Side-chain changes in a nanobody designed against a NUDIX hydrolase

The target was a NUDIX hydrolase from Paracoccaceae: MESERAFGGAKIILHCDGALVTHLRDDIPSIPFPNMWDLPGGGAEGSETPKGCALRETFEEYGLKIEPKRINWGRRYASLLRPNTDNWFFAAPITPEDIANIVFGEEGQYWQMMSFESYITHQNAVPHLQSQVRDFLAEEI

The starting nanobody, numbered sequentially along its chain, was: QVQLQESGGGLVQAGGSLRLSCAASGNISSIKSMGWYRQAPGKEREFVAAIYGRSITSYADSVKGRFTISRDNAKNTVYLQMNSLKPEDTAVYYCASNFGLYWGQGTQVTVSS

Modelled complex:
Amino acid sequence: MESERAFGGAKIILHCDGALVTHLRDDIPSIPFPNMWDLPGGGAEGSETPKGCALRETFEEYGLKIEPKRINWGRRYASLLRPNTDNWFFAAPITPEDIANIVFGEEGQYWQMMSFESYITHQNAVPHLQSQVRDFLAEEI
Amino acid sequence: QVQLQESGGGLVQAGGSLRLSCAASGNISSIKSMGWYRQAPGKEREFVAAIYGRSITSYADSVKGRFTISRDNAKNTVYLQMNSLKPEDTAVYYCASNFGLYWGQGTQVTVSS
């Protein structure tokens, strides 16, 4: 049963009242998707789990401590950037208090809450993340 | 193919209410979202509200607290309850599904001072 696919990283939809946390990536030509709207998350470190990765990145980037039990959706996707690598995409509801407590870190230009509609139609958002957000929104529980 | 039919538009005084309906037909099982957009004369079409498969709803800031989107799955119909209407809500209101893949023909809403 051993999988040969590596775990590359995780992203998470942190949402409240029809909007999600986003940030604008640094405008550095050498990184993927420079100056485009991105979601919380990043690359795997050490031997962490996909959920552990998403939550660590959330704390590092936004200062939010989100309990794992708040994650109520997750899906594995093939990485567009790395062959034989999976990325995980999660979702968790957050509260207005969580939003008020955000302390944005040093990576990226700035953050904002963006409505789901604005994000999925944004001309300058990372396209595969827009598709994955649409998957979350369309999936029935 | 999905077909969408709006109804419920009309003329109303400021402060009043209207309820729009959007009935879906055709390939119902393919519907992934339902929403409302509007277009006022001389302006671009703008998002109003959407309801998704997870019962997640999204609203434009200009209508939050005044408009409510809801769904009746038995009738394949989505409703937009519009309360506390303002003259700036005057527009043609369009129903759309599947993130804008399918559109109705629109219904006029006019809010007089």

Every statement about binding was inferred from computed structures, and neither structures nor outcomes were measured.

The first trial changed K to I at position 32, in the binder's CDR1, where lysine had rested against target A138. With this change engineered in, the target was predicted to find the nanobody a looser partner, so the starting design remained the current lead. Isoleucine kept A138 and reached target I141, and contacts appeared elsewhere with target E140 and E117. However, binder F47 lost target E117, and binder R54 lost its packing and hydrogen bond with target F136. Those losses may have outweighed the gains.

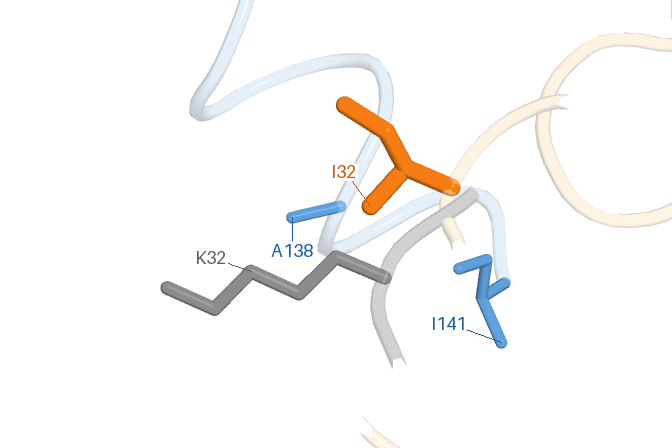
K to I at position 32 beside target A138 and I141, with the old side chain gray, the new one orange and target residues blue. Only one of the repeated predictions is pictured each time, with dashes for its possible hydrogen bonds; the text counts only contacts that most of the models share.

The second trial changed R to E at position 54, in CDR2. The arginine had lain against target W73, F136 and E139, hydrogen-bonded to the backbone of the latter two, and formed a salt bridge with E139. After this change, the modelled binder held on far more loosely than the current lead. It had no reliable placement, plausibly because glutamate could not donate those hydrogen bonds and brought a negative charge to the target's acidic tail.

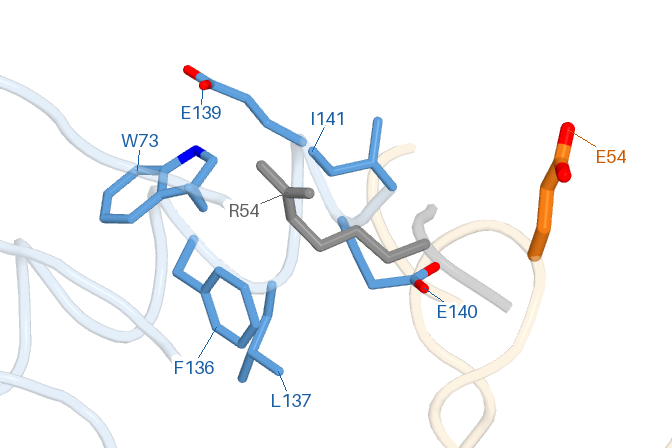
R to E at position 54, with target W73, F136 and E139.

The third trial changed I to T at position 56, a CDR2 residue that had nestled against target F116, F136 and L137. Adding this change was expected to make binding much weaker. No dependable complex emerged, but a smaller, polar threonine was probably a poor cover for these hydrophobic helix residues.

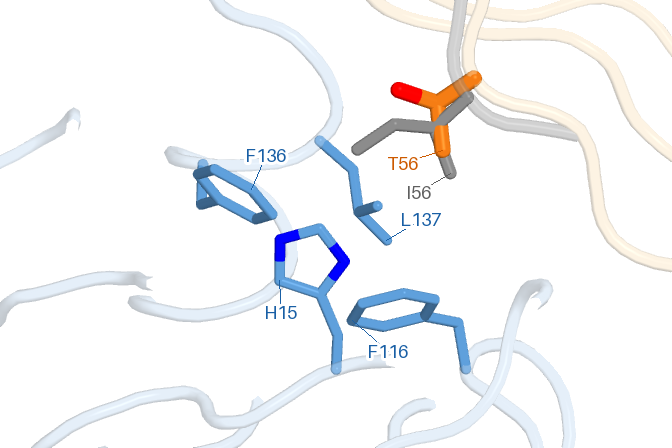
I to T at position 56, overlaid on the earlier pose, with target F116, F136 and L137.

The fourth trial combined S to D at position 58, in CDR2, with F to V at position 99, in CDR3. The serine had grazed target G18, S115, F116 and E117, while the phenylalanine had leaned on target I120, R134 and L137. Modelled with the target, this variant seemed a far weaker binder and found no settled position. Aspartate may have repelled target E117, or valine may have left a gap, but the two effects could not be separated.

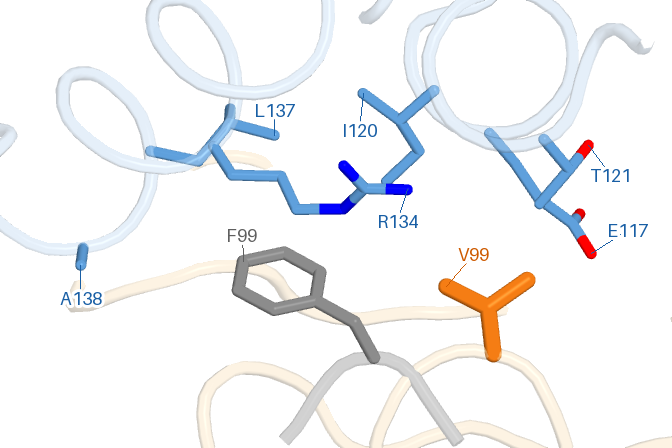
F to V at position 99, with target I120, R134 and L137.

The fifth trial changed K to Y at position 32, again replacing the lysine beside target A138. Predicted affinity was much lower than for the current lead, and the model was too uncertain to show why. Both isoleucine and tyrosine removed a positive charge near the target's acidic tail, and the ring may also have been harder to accommodate.

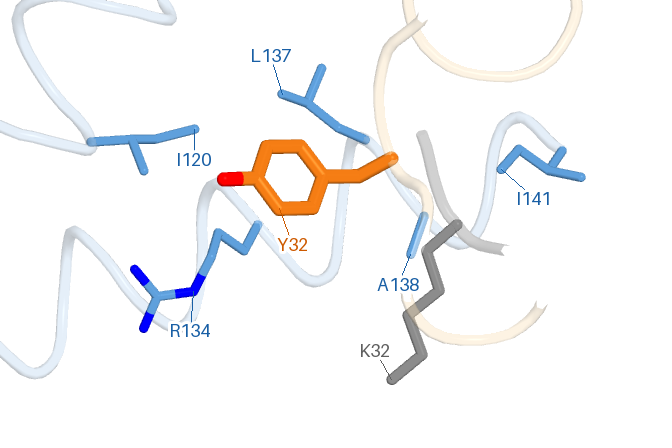
K to Y at position 32, with target L137, A138 and I141.

The sixth trial changed I to V at position 56, trimming one carbon from the side chain that met target F116, F136 and L137. In this variant, the binder's computed hold was far weaker, with no trustworthy docking. Since valine was still hydrophobic, polarity alone could not explain both results here, and the patch seemed to need isoleucine's reach.

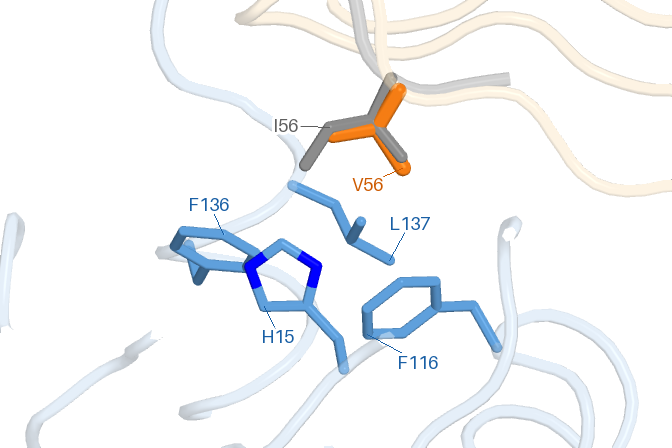
I to V at position 56, with target H15, F116, F136 and L137.

The seventh trial changed Y to S at position 52, in CDR2, where the ring had covered target L137. With serine built in, the target was expected to find the nanobody a much looser partner. The complex was poorly defined, perhaps because so small a side chain left the leucine without a hydrophobic neighbour.

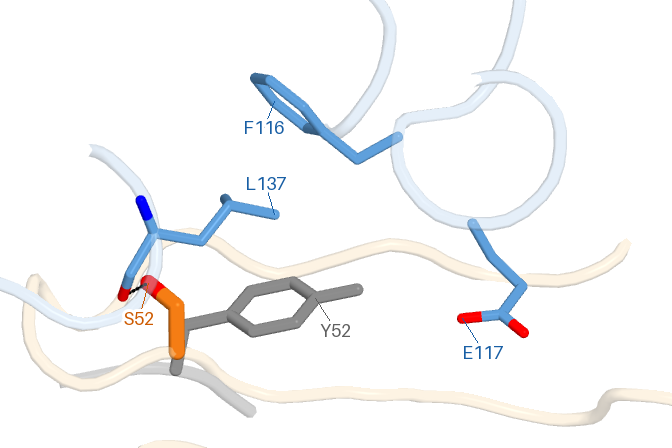
Y to S at position 52, with target F116, E117 and L137.

The eighth trial changed F to Y at position 99, adding a hydroxyl to the ring that touched target I120, R134 and L137. Afterwards, the binder was predicted to hold on far more loosely than the current lead. Its contacts could not be read reliably, but burying a hydroxyl without a hydrogen-bond partner would have been costly.

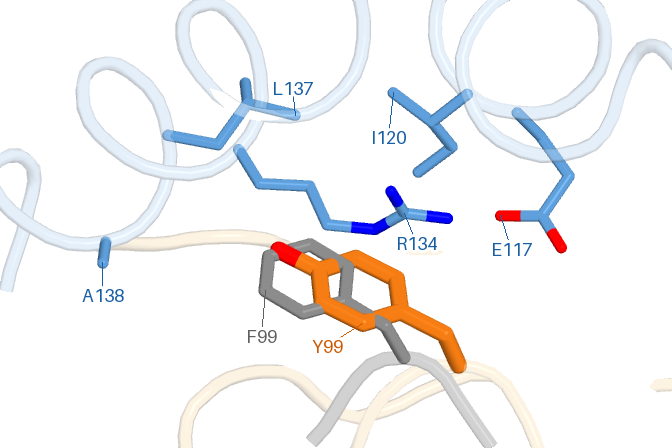
F to Y at position 99, with target I120, R134 and L137.

The ninth trial changed S to Q at position 58, where serine had only brushed target G18 and S115 through E117. Introducing glutamine was predicted to weaken binding greatly, and no convincing arrangement was found. The serine's light contacts may have reflected a narrow space with little room for a longer side chain.

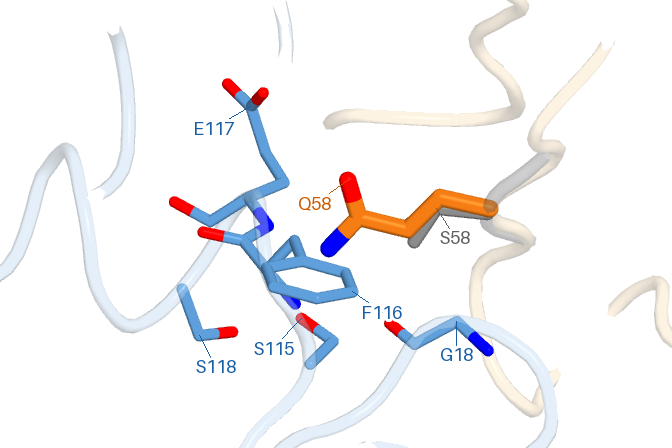
S to Q at position 58, overlaid on the earlier pose, with target G18, S115, F116 and E117.

The tenth trial changed F to R at position 99, replacing the ring against target I120, R134 and L137. In the model, this variant appeared a much weaker binder, with no clear seat on the target. Arginine presumably suffered from bringing a charge onto hydrophobic residues, close to the like charge of target R134.

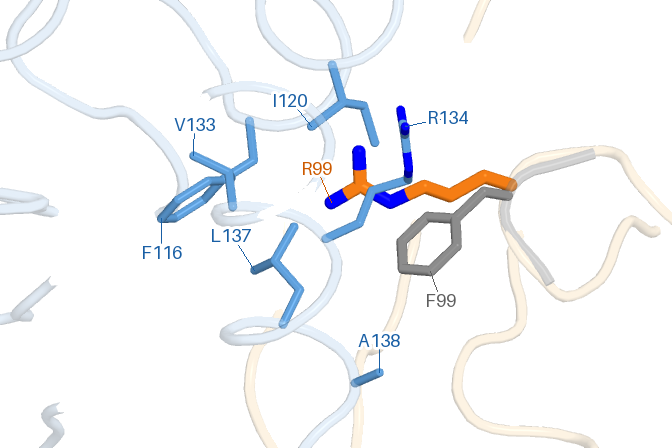
F to R at position 99, overlaid on the earlier pose, with target I120, R134 and L137.

The eleventh trial paired K to L at position 32 with Y to F at position 52, whose original residues had touched target A138 and L137, respectively. Computed affinity fell far below that of the current lead, and the placement was uncertain. Losing the lysine could have been enough, given the earlier trials, so the value of the tyrosine hydroxyl remained unresolved.

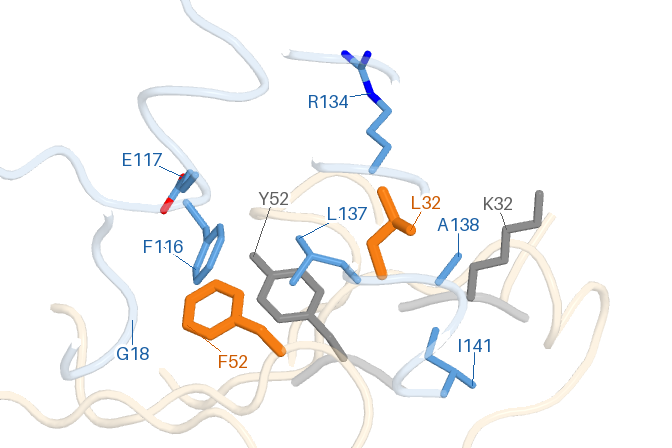
K to L at position 32 and Y to F at position 52, with target F116, E117, L137 and A138.

The twelfth trial combined S to Q at position 58, near target G18, with F to S at position 99, removing the ring from target I120, R134 and L137. This variant's predicted hold was much weaker, and it gave no credible complex. The glutamine had already been damaging alone, so any further cost of losing the ring was likely but unproven.

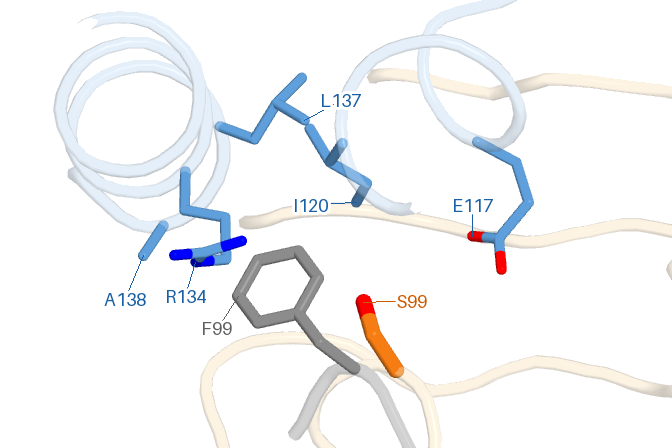
F to S at position 99, overlaid on the earlier pose, with target I120, R134 and L137.

The thirteenth trial, still on the starting design, changed S to G at position 55, a CDR2 residue with no consistent target contact. With glycine in place, the target was predicted to find the nanobody a tighter partner, and this became the current lead. Glycine made no lasting contact either, so contacts did not explain the gain. Its backbone freedom may have eased the turn between binder R54 and I56.

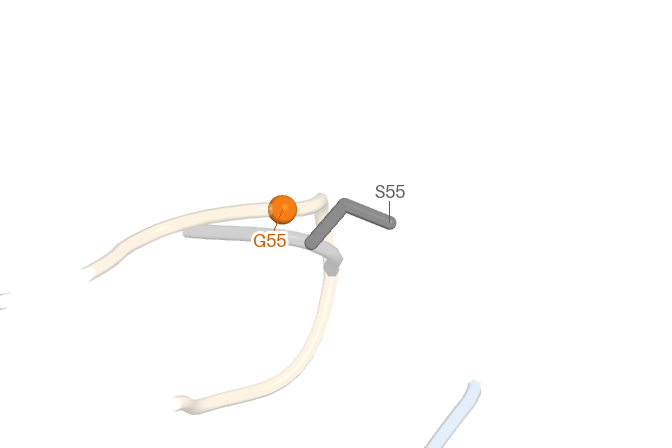
S to G at position 55, with no target residue near enough to draw.

The fourteenth trial added G to R at position 53 and T to I at position 57, both in CDR2. The glycine had made a main-chain hydrogen bond with the backbone of target L137, and the threonine had skimmed target G18. After these changes, the modelled binder held on more tightly than the current lead, and both were carried forward. Binder R53 lay against target A138 and E140 and hydrogen-bonded to the A138 backbone, while binder I57 only grazed target D17 and G18. The backbone bond to L137 passed to binder R54, which lost its packing against target E139 but kept the salt bridge. Binder Y52 gained contact with target F116 and a hydrogen bond to the backbone of target E117. Another arginine plausibly suited the acidic tail, although neither change was tested alone.

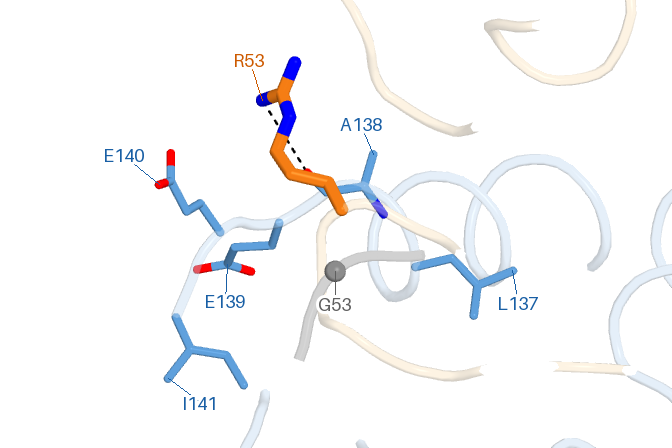
G to R at position 53, with target L137, A138 and E140.

The fifteenth trial changed R to Y at position 53 and R to W at position 54. The first arginine had engaged target A138 and E140, and the second target W73, F136, L137, E139 and I141. Adding these aromatics was expected to make binding far weaker, and they were not kept. No well-defined complex formed in the model, probably because rigid, neutral rings could not replace the arginines' charge and hydrogen bonds, though each change's share was unknown.

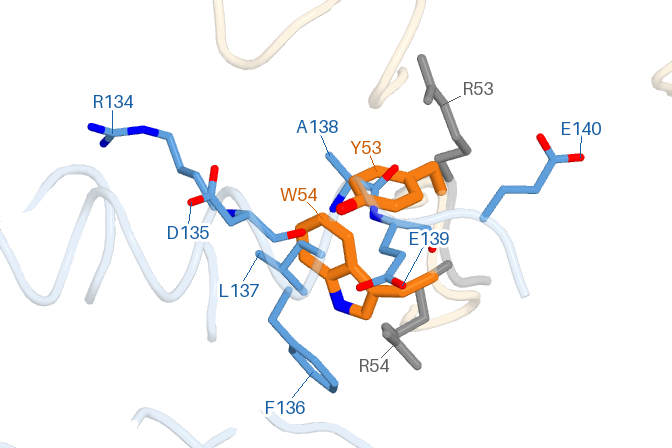
R to Y at position 53 and R to W at position 54, overlaid on the earlier pose, with target F136 through E140.

The sixteenth trial changed L to K at position 101, a CDR3 residue without persistent target contact. Modelled in complex, this variant seemed a stronger binder and became the current lead. The lysine also formed no stable contact, leaving the gain unexplained, although long-range attraction to an acidic target was one possibility.

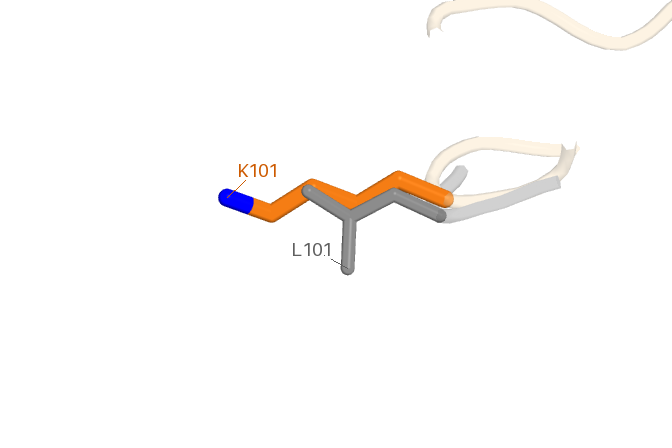
L to K at position 101, with no target residue near enough to draw.

The best design overall carried G55, R53, I57 and K101, and was predicted to bind far better than the start: QVQLQESGGGLVQAGGSLRLSCAASGNISSIKSMGWYRQAPGKEREFVAAIYRRGIISYADSVKGRFTISRDNAKNTVYLQMNSLKPEDTAVYYCASNFGKYWGQGTQVTVSS

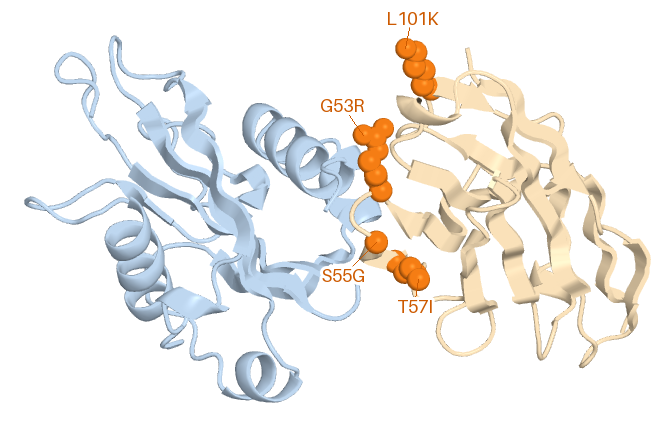
The final complex, with the target pale blue, the binder pale orange and side chains that differ from the start as orange spheres.

Taken together, the predictions favored a binder that covered the target's hydrophobic helical patch of F116, I120, F136 and L137 with closely fitting side chains: isoleucine at 56, phenylalanine at 99 and tyrosine at 52. Around that patch they favored positive charge, with binder R54 paired to target E139, binder K32 and R53 beside the acidic tail, and binder K64 paired to target D17. In the confidently modelled final complex, binder Y37 and Y52 hydrogen-bonded to target E117 and binder F47 rested against it, although the framework residues were never varied. A small serine suited binder position 58, where it bonded to the backbone of target G18, while glycine at 55 and lysine at 101 helped without steady contact. The changes to avoid, by these predictions, were shortening binder residue 56, removing the ring at 52, adding polarity at 99, enlarging 58, and giving up the positive side chains at 32 or 54.